Side-chain changes in a minibinder against ribosomal protein eL22z

The target was the eukaryotic large ribosomal subunit protein eL22z, with the sequence: MSRGGAAVAKGKKKGVSFTIDCSKPVDDKIMEIASLEKFLQERIKVGGKAGALGDSVTITREKSKITVTADGQFSKRYLKYLTKKYLKKHNVRDWLRVIAANKDRNLYELRYFNIAENEGEEED

The starting design was a minibinder of 73 residues: SDERVVRELERLLREIARRGGSSRDAMELLRLVERFMRRVSEDEEEIRRRLRALEIIIKRLIRYLEEREAEEQ

The site lay mostly on loops of the target. It combined the nonpolar side chains of Ile30, Val92, Trp95, Phe113, Ile115 and Ala116 and the strand residue Tyr112 with polar groups such as Asp28, Lys29, Glu32, His90, Asn91 and Asp94. The starting binder met this surface with its first helix, near the target's Asp94 and Trp95, and its third helix, which ran from the target's Ile30 and Asn91 to Ile115 and Ala116.

All structures and changes in binding described here were predicted by a computational model, and none was observed in an experiment. Each step made one or more swaps in the template, meaning the best design so far, and was judged against it.

Step 1. E10N was far inferior to the template by the score. The binder's Glu10, on the first helix, had rested against the target's Trp95. Asparagine is shorter and uncharged, so it may have covered the ring less well in this setting. The model could not place the variant with confidence, however, which left no new contacts to test that idea. The starting design remained the template.

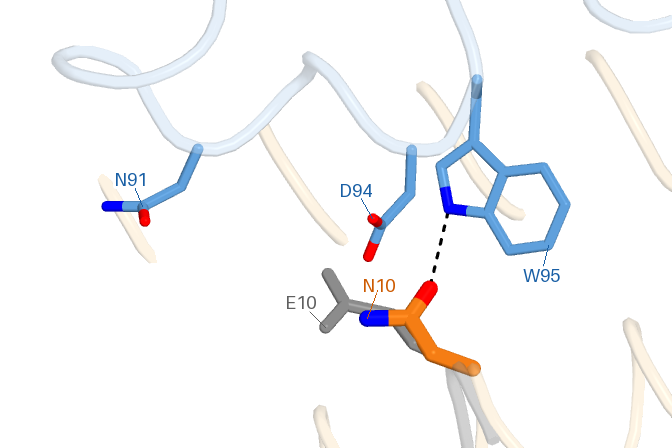
E10N beside the target's Asn91, Asp94 and Trp95, with the old side chain in gray, the new one in orange and target residues in blue. In every panel, a dashed line is a polar contact in that particular model; a bond that most other predictions lack is treated as absent in the text.

Step 2. R50N also proved far inferior by the score and was dropped. On the binder's third helix, Arg50 had lain against the target's Asn91. The long arm of arginine can span a gap that asparagine cannot, making lost reach a plausible cause, although no reliable complex was predicted for the variant.

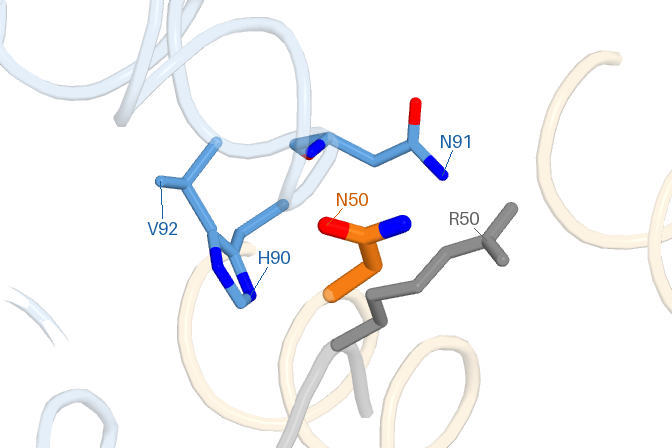
R50N shown with the target's His90, Asn91 and Val92.

Step 3. With A53L, the design was superior by the score. The binder's Ala53, in the third helix, had reached only the target's Ile30. Leucine kept that contact and added Val92, Trp95 and Tyr112 of the target, while the neighbouring binder residue Arg52 also settled against Ile30. The larger side chain appeared to fill a hydrophobic hollow that a methyl group had left mostly empty. This variant became the template.

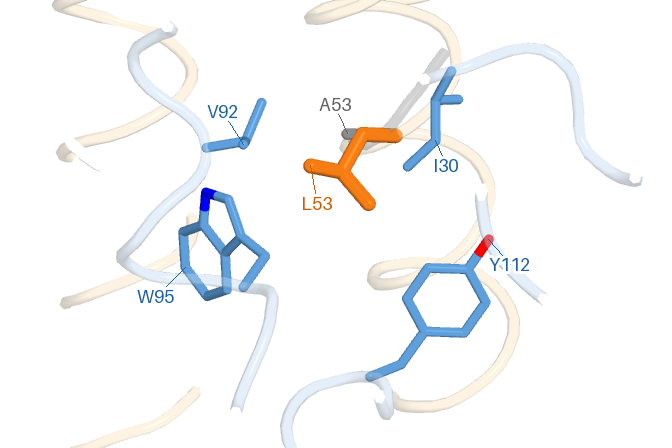
A53L among the target's Ile30, Val92, Trp95 and Tyr112.

Step 4. L53I gave a design that was inferior by the score. Isoleucine touched the same four target residues as leucine, but the surroundings shifted. The binder's Arg49 gave up a salt bridge to the target's Glu32 and instead met His90, hydrogen bonding to its backbone. The binder's Glu10 gained contact with the target's Trp95, while Arg52 lost its hydrogen bond to the backbone of the target's Lys29 and Arg60 left the target's Tyr112. Isoleucine branches closer to the main chain than leucine, and that shape may have seated the helix differently. Leu53 was kept.

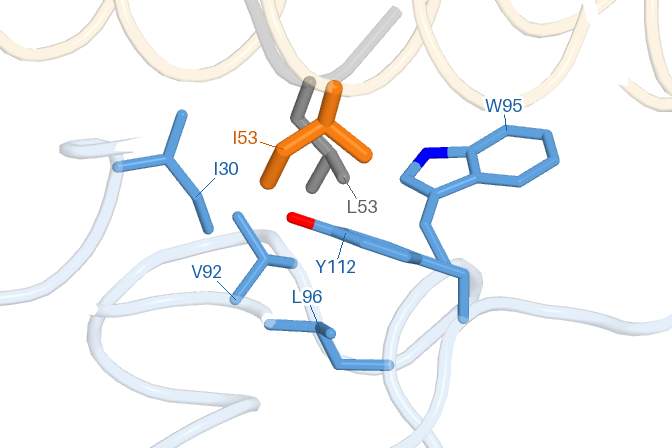
L53I with the target's Ile30, Val92, Trp95, Leu96 and Tyr112.

Step 5. G21A was about level with the template by the score. Position 21 lay in a binder loop, and neither glycine nor alanine made a lasting contact with the target. The added methyl group seemed to be tolerated without contributing anything, and it was not carried forward.

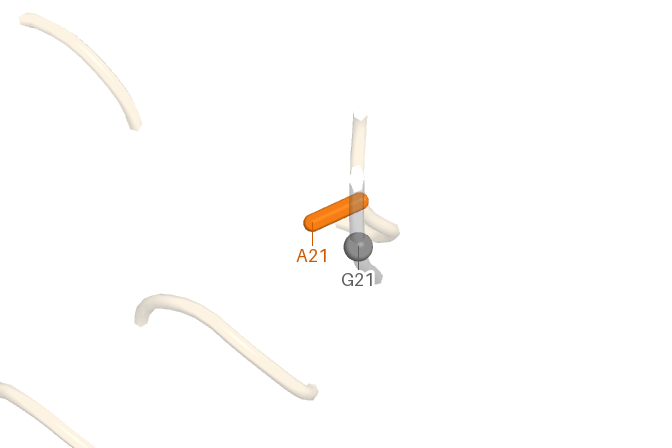
G21A, with no target residue near enough to be drawn.

Step 6. The score rated R60W inferior to the template. Arg60, on the binder's third helix, had lain against the target's Tyr112, whereas tryptophan found no stable partner. Two aromatic rings can stack well, but only at a suitable angle and distance. The rigid indole probably could not follow the path taken by the flexible arginine chain, and Arg60 stayed.

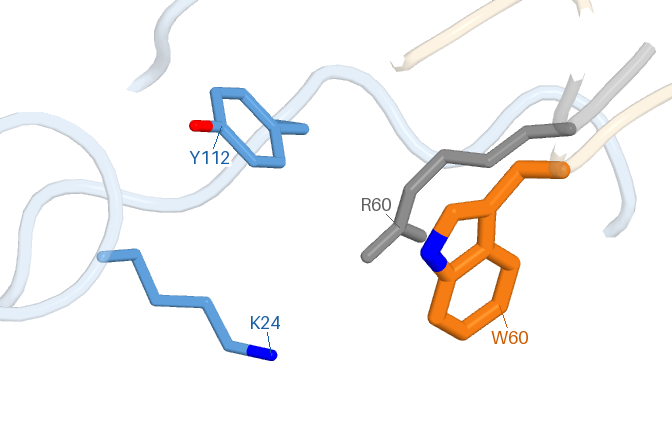
R60W near the target's Lys24 and Tyr112.

Step 7. L13M was likewise inferior by the score. Both leucine and methionine at this position in the binder's first helix packed against the target's Trp95, so the contacts did not explain the difference. One possibility was that the more flexible methionine cost more to hold in place than the compact leucine. The template kept Leu13.

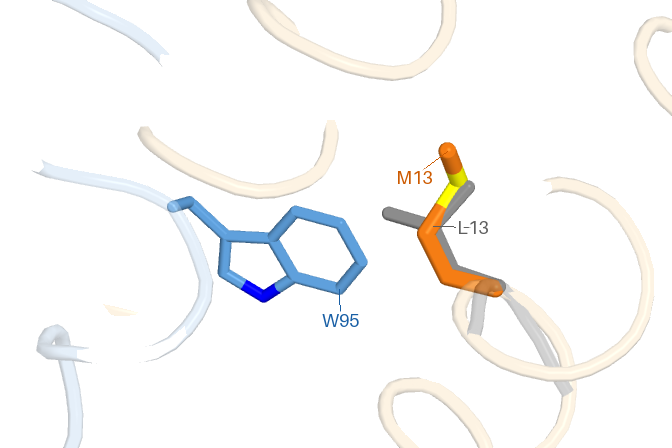
L13M next to the target's Trp95.

Step 8. R49Y + Y64I was far inferior by the score. The two swaps fell toward opposite ends of the binder's third helix. Arg49 had packed against the target's Ile30 and Glu32 and formed a salt bridge with the latter, while Tyr64 had covered the target's Ile115 and Ala116. Tyrosine could not supply the positive charge at 49, and isoleucine offered less reach at 64. The variant had no dependable predicted arrangement on the target, and the loss could not be assigned to either swap. Both were discarded.

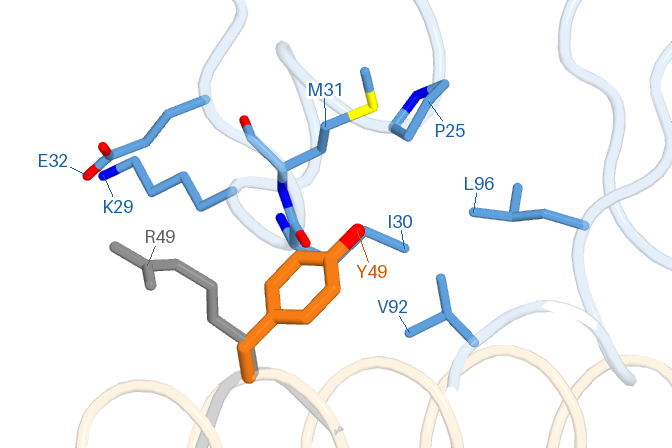
R49Y, with the variant laid onto the earlier design's pose, near target residues including Lys29, Ile30, Met31 and Glu32.

Step 9. By the score, L53F was far inferior to the template. The binder's Leu53 had fitted among the target's Ile30, Val92, Trp95 and Tyr112, but with phenylalanine the model no longer settled on a convincing complex. The ring was probably too large or too rigid for the space. Together with the alanine and isoleucine variants, this suggested a hollow selective for both size and shape, and leucine remained.

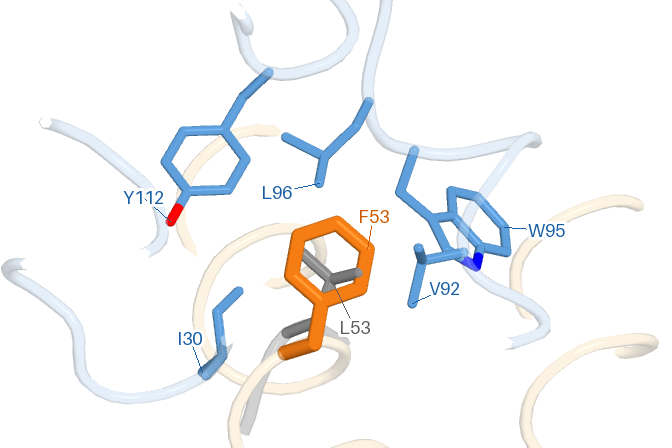
L53F amid the target's Ile30, Val92, Trp95, Leu96 and Tyr112.

Step 10. E3K + L54R came out far inferior by the score and was not retained. Glu3, near the start of the binder's first helix, had made no regular target contact, while Leu54, on the third, had packed against the target's Trp95. Placing a charge in that nonpolar contact was the likelier source of trouble. The swaps were not tested separately, though, and the variant's position on the target was too uncertain to interpret.

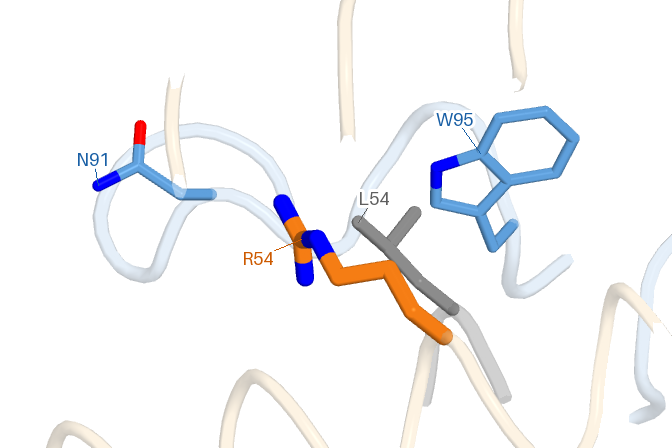
L54R beside the target's Asn91 and Trp95.

Step 11. A17I was superior to the template by the score. Ala17, on the binder's first helix, had only grazed the target's Phe113. Isoleucine packed against both Phe113 and Trp95 of the target. As at position 53, replacing a small residue with a medium-sized aliphatic one appeared to bury more of the target's hydrophobic surface. The new template carried A53L + A17I.

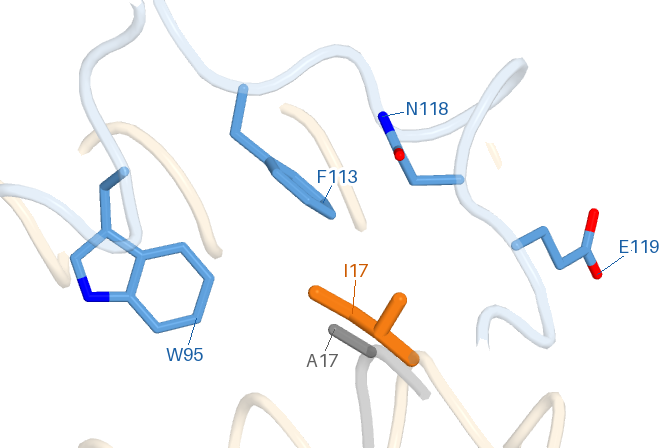
A17I with the target's Trp95, Phe113, Asn118 and Glu119.

Step 12. E71A left the score essentially unchanged. This position, near the end of the binder's third helix, had no persistent contact with the target before or after the swap. Removing a negative charge there seemed to matter little, and the template was left as it was.

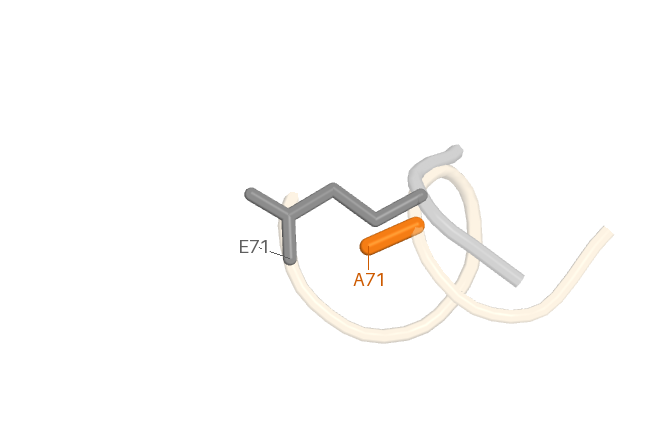
E71A, which had no target residue close enough to draw.

Step 13. E10N + R14K was superior by the score. On the binder's first helix, Glu10 had by now only brushed the target's Asn91 and Trp95. Asn10 formed hydrogen bonds with the target's Asp94 and Trp95 and packed against the latter. Lys14 preserved the arginine's salt bridge to Asp94 and its contact with Trp95, and also packed against Asp94. Elsewhere, the binder's Tyr64 lost a hydrogen bond, and Arg68 a salt bridge, to the target's Glu119. A neutral amide that can donate hydrogen bonds plausibly suited the vicinity of an aspartate better than a second acid did. Yet E10N alone had fared very poorly in step 1, so its effect presumably depended on Lys14, on the swaps adopted in between, or on both. Neither swap could take the credit alone, and both entered the template.

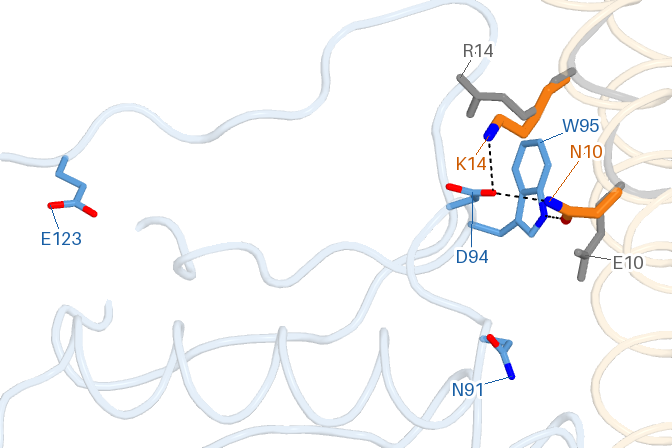
E10N + R14K near the target's Asn91, Asp94, Trp95 and Glu123.

Step 14. E3R + R50S was inferior by the score. Binder position 3 stayed clear of the target with either side chain. Serine at 50 lost the arginine's contact with the target's Asn91, and the binder's Glu46 lost a hydrogen bond to the target's His90. The binder's Tyr64 and Arg68 regained their links to the target's Glu119, evidently without making up the deficit. The result agreed with step 2 in suggesting a need for length at position 50, although E3R may have contributed. Neither swap was kept.

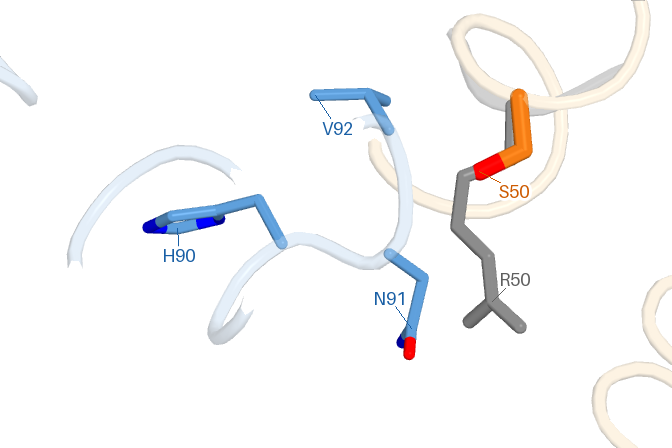
R50S shown with the target's His90, Asn91 and Val92.

Step 15. For I56L, the score was much the same as the template's. Both side chains, on the binder's third helix, packed against the target's Asp28 and Tyr112. The distinction between leucine and isoleucine that had mattered at position 53 seemed unimportant here, perhaps because this spot was less enclosed. Ile56 was retained.

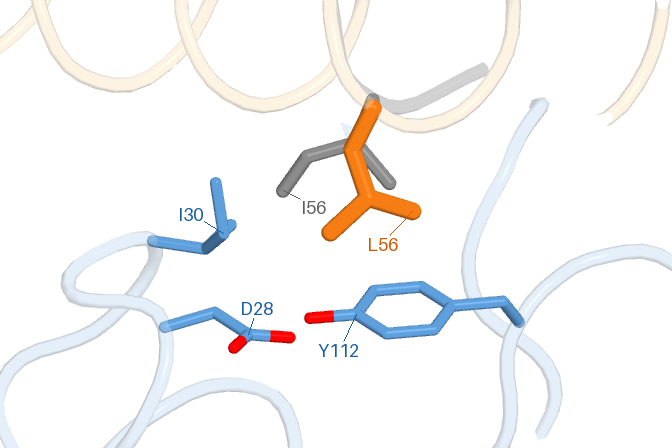
I56L against the target's Asp28, Ile30 and Tyr112.

Step 16. The pair N10A + L61S was inferior by the score and was set aside. Alanine at binder position 10 could not make the hydrogen bonds to the target's Asp94 and Trp95, and it scarcely reached the ring. On the third helix, the small, polar Ser61 kept only a trace of leucine's contact with the target's Ile115. New contacts from the binder's Ile17 to the target's Ile115, and from its Ile57 to the target's Phe113, apparently did not compensate. Either swap, or both, could have caused the decline.

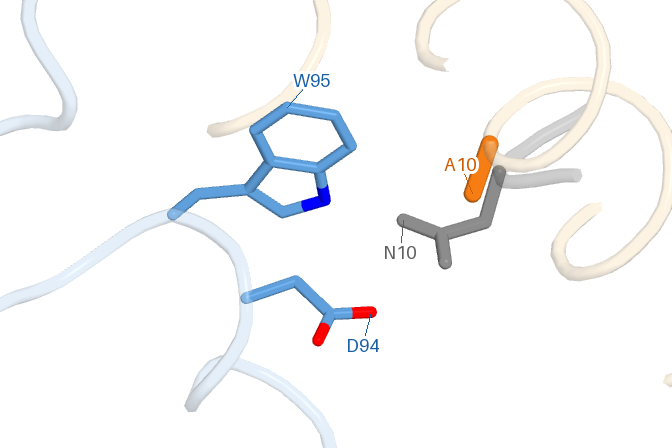
N10A beside the target's Asp94 and Trp95.

Step 17. L13A + I56A was far inferior by the score. In the binder's first helix, Ala13 still touched the target's Trp95. In the third, Ala56 still touched the target's Tyr112 but no longer Asp28, and the binder's Arg52 came away from the target's Ile30. Although much of the contact pattern survived, two methyl groups presumably buried far less surface than the side chains they replaced. Their separate effects were unknown, and the template was unchanged.

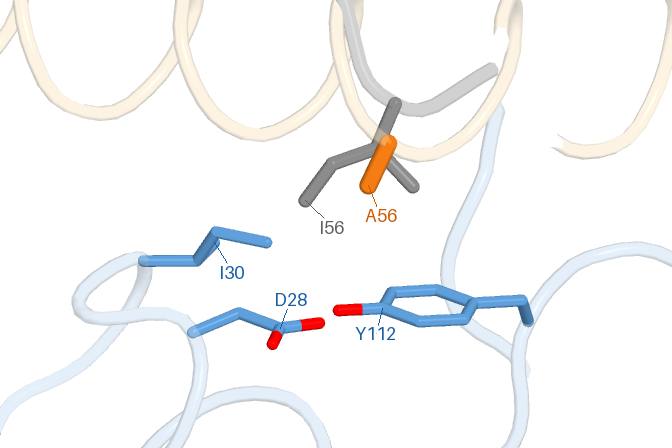
I56A with the target's Asp28, Ile30 and Tyr112.

Step 18. R60M was on a par with the template by the score. Methionine at this position on the binder's third helix packed against the target's Tyr112 as arginine had, and the binder's Tyr64 and Arg68 again engaged the target's Glu119. Read alongside R60W, this suggested that a long, flexible chain mattered more here than a positive charge. The swap was not adopted.

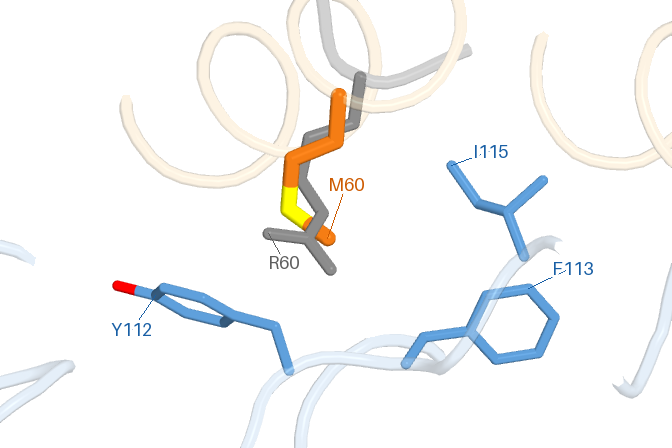
R60M near the target's Tyr112, Phe113 and Ile115.

The best design overall was the template established in step 13, carrying E10N + R14K + A17I + A53L. It was far superior to the starting design by the score, and its interface was predicted with confidence.

Its sequence was: SDERVVRELNRLLKEIIRRGGSSRDAMELLRLVERFMRRVSEDEEEIRRRLRLLEIIIKRLIRYLEEREAEEQ

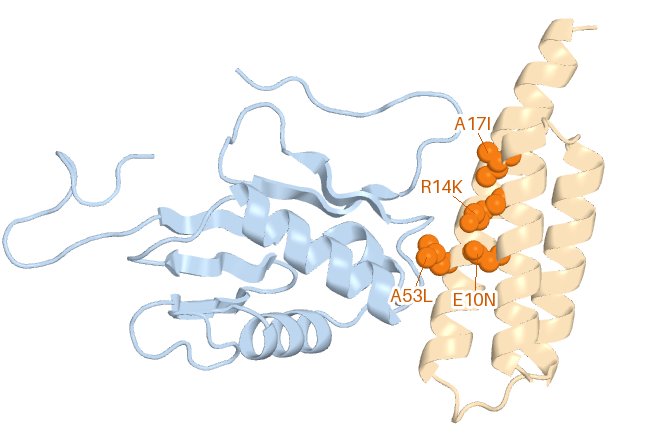
The whole final complex, with the target in pale blue, the binder in pale orange and the side chains that differ from the start as orange spheres.

The predictions favored a binder built around the target's Trp95, which was contacted by positions 10, 13, 14 and 17 of the first helix and 53, 54 and 57 of the third. The clearest preferences were for medium-sized aliphatic side chains: leucine at 53, in the hollow formed by the target's Ile30, Val92, Trp95 and Tyr112, isoleucine at 17 toward the target's Phe113, and leucine over methionine at 13. Position 56 accepted isoleucine or leucine, and position 60 accepted arginine or methionine against the target's Tyr112. The binder's Leu61 and Tyr64 covered the target's Ile115, though neither was tested alone.

Around this core, the favored design placed Asn10 and Lys14 together at the target's Asp94, Arg49 at its Glu32 and the long Arg50 at its Asn91, with hydrogen bonds from Glu46 to the target's His90 and from Arg52 to the backbone of its Lys29. Contacts with the target's Glu119 did not track improvement, and the swaps at binder positions 21 and 71 made little difference. The predictions argued against phenylalanine or isoleucine at 53, tryptophan at 60, a short side chain at 50, and Asn10 alone in the starting sequence. With less certainty, since these swaps came in pairs, they also disfavored a charge at 54, the loss of Arg49 or Tyr64, and trimming positions 10, 13, 56 or 61 to very small residues.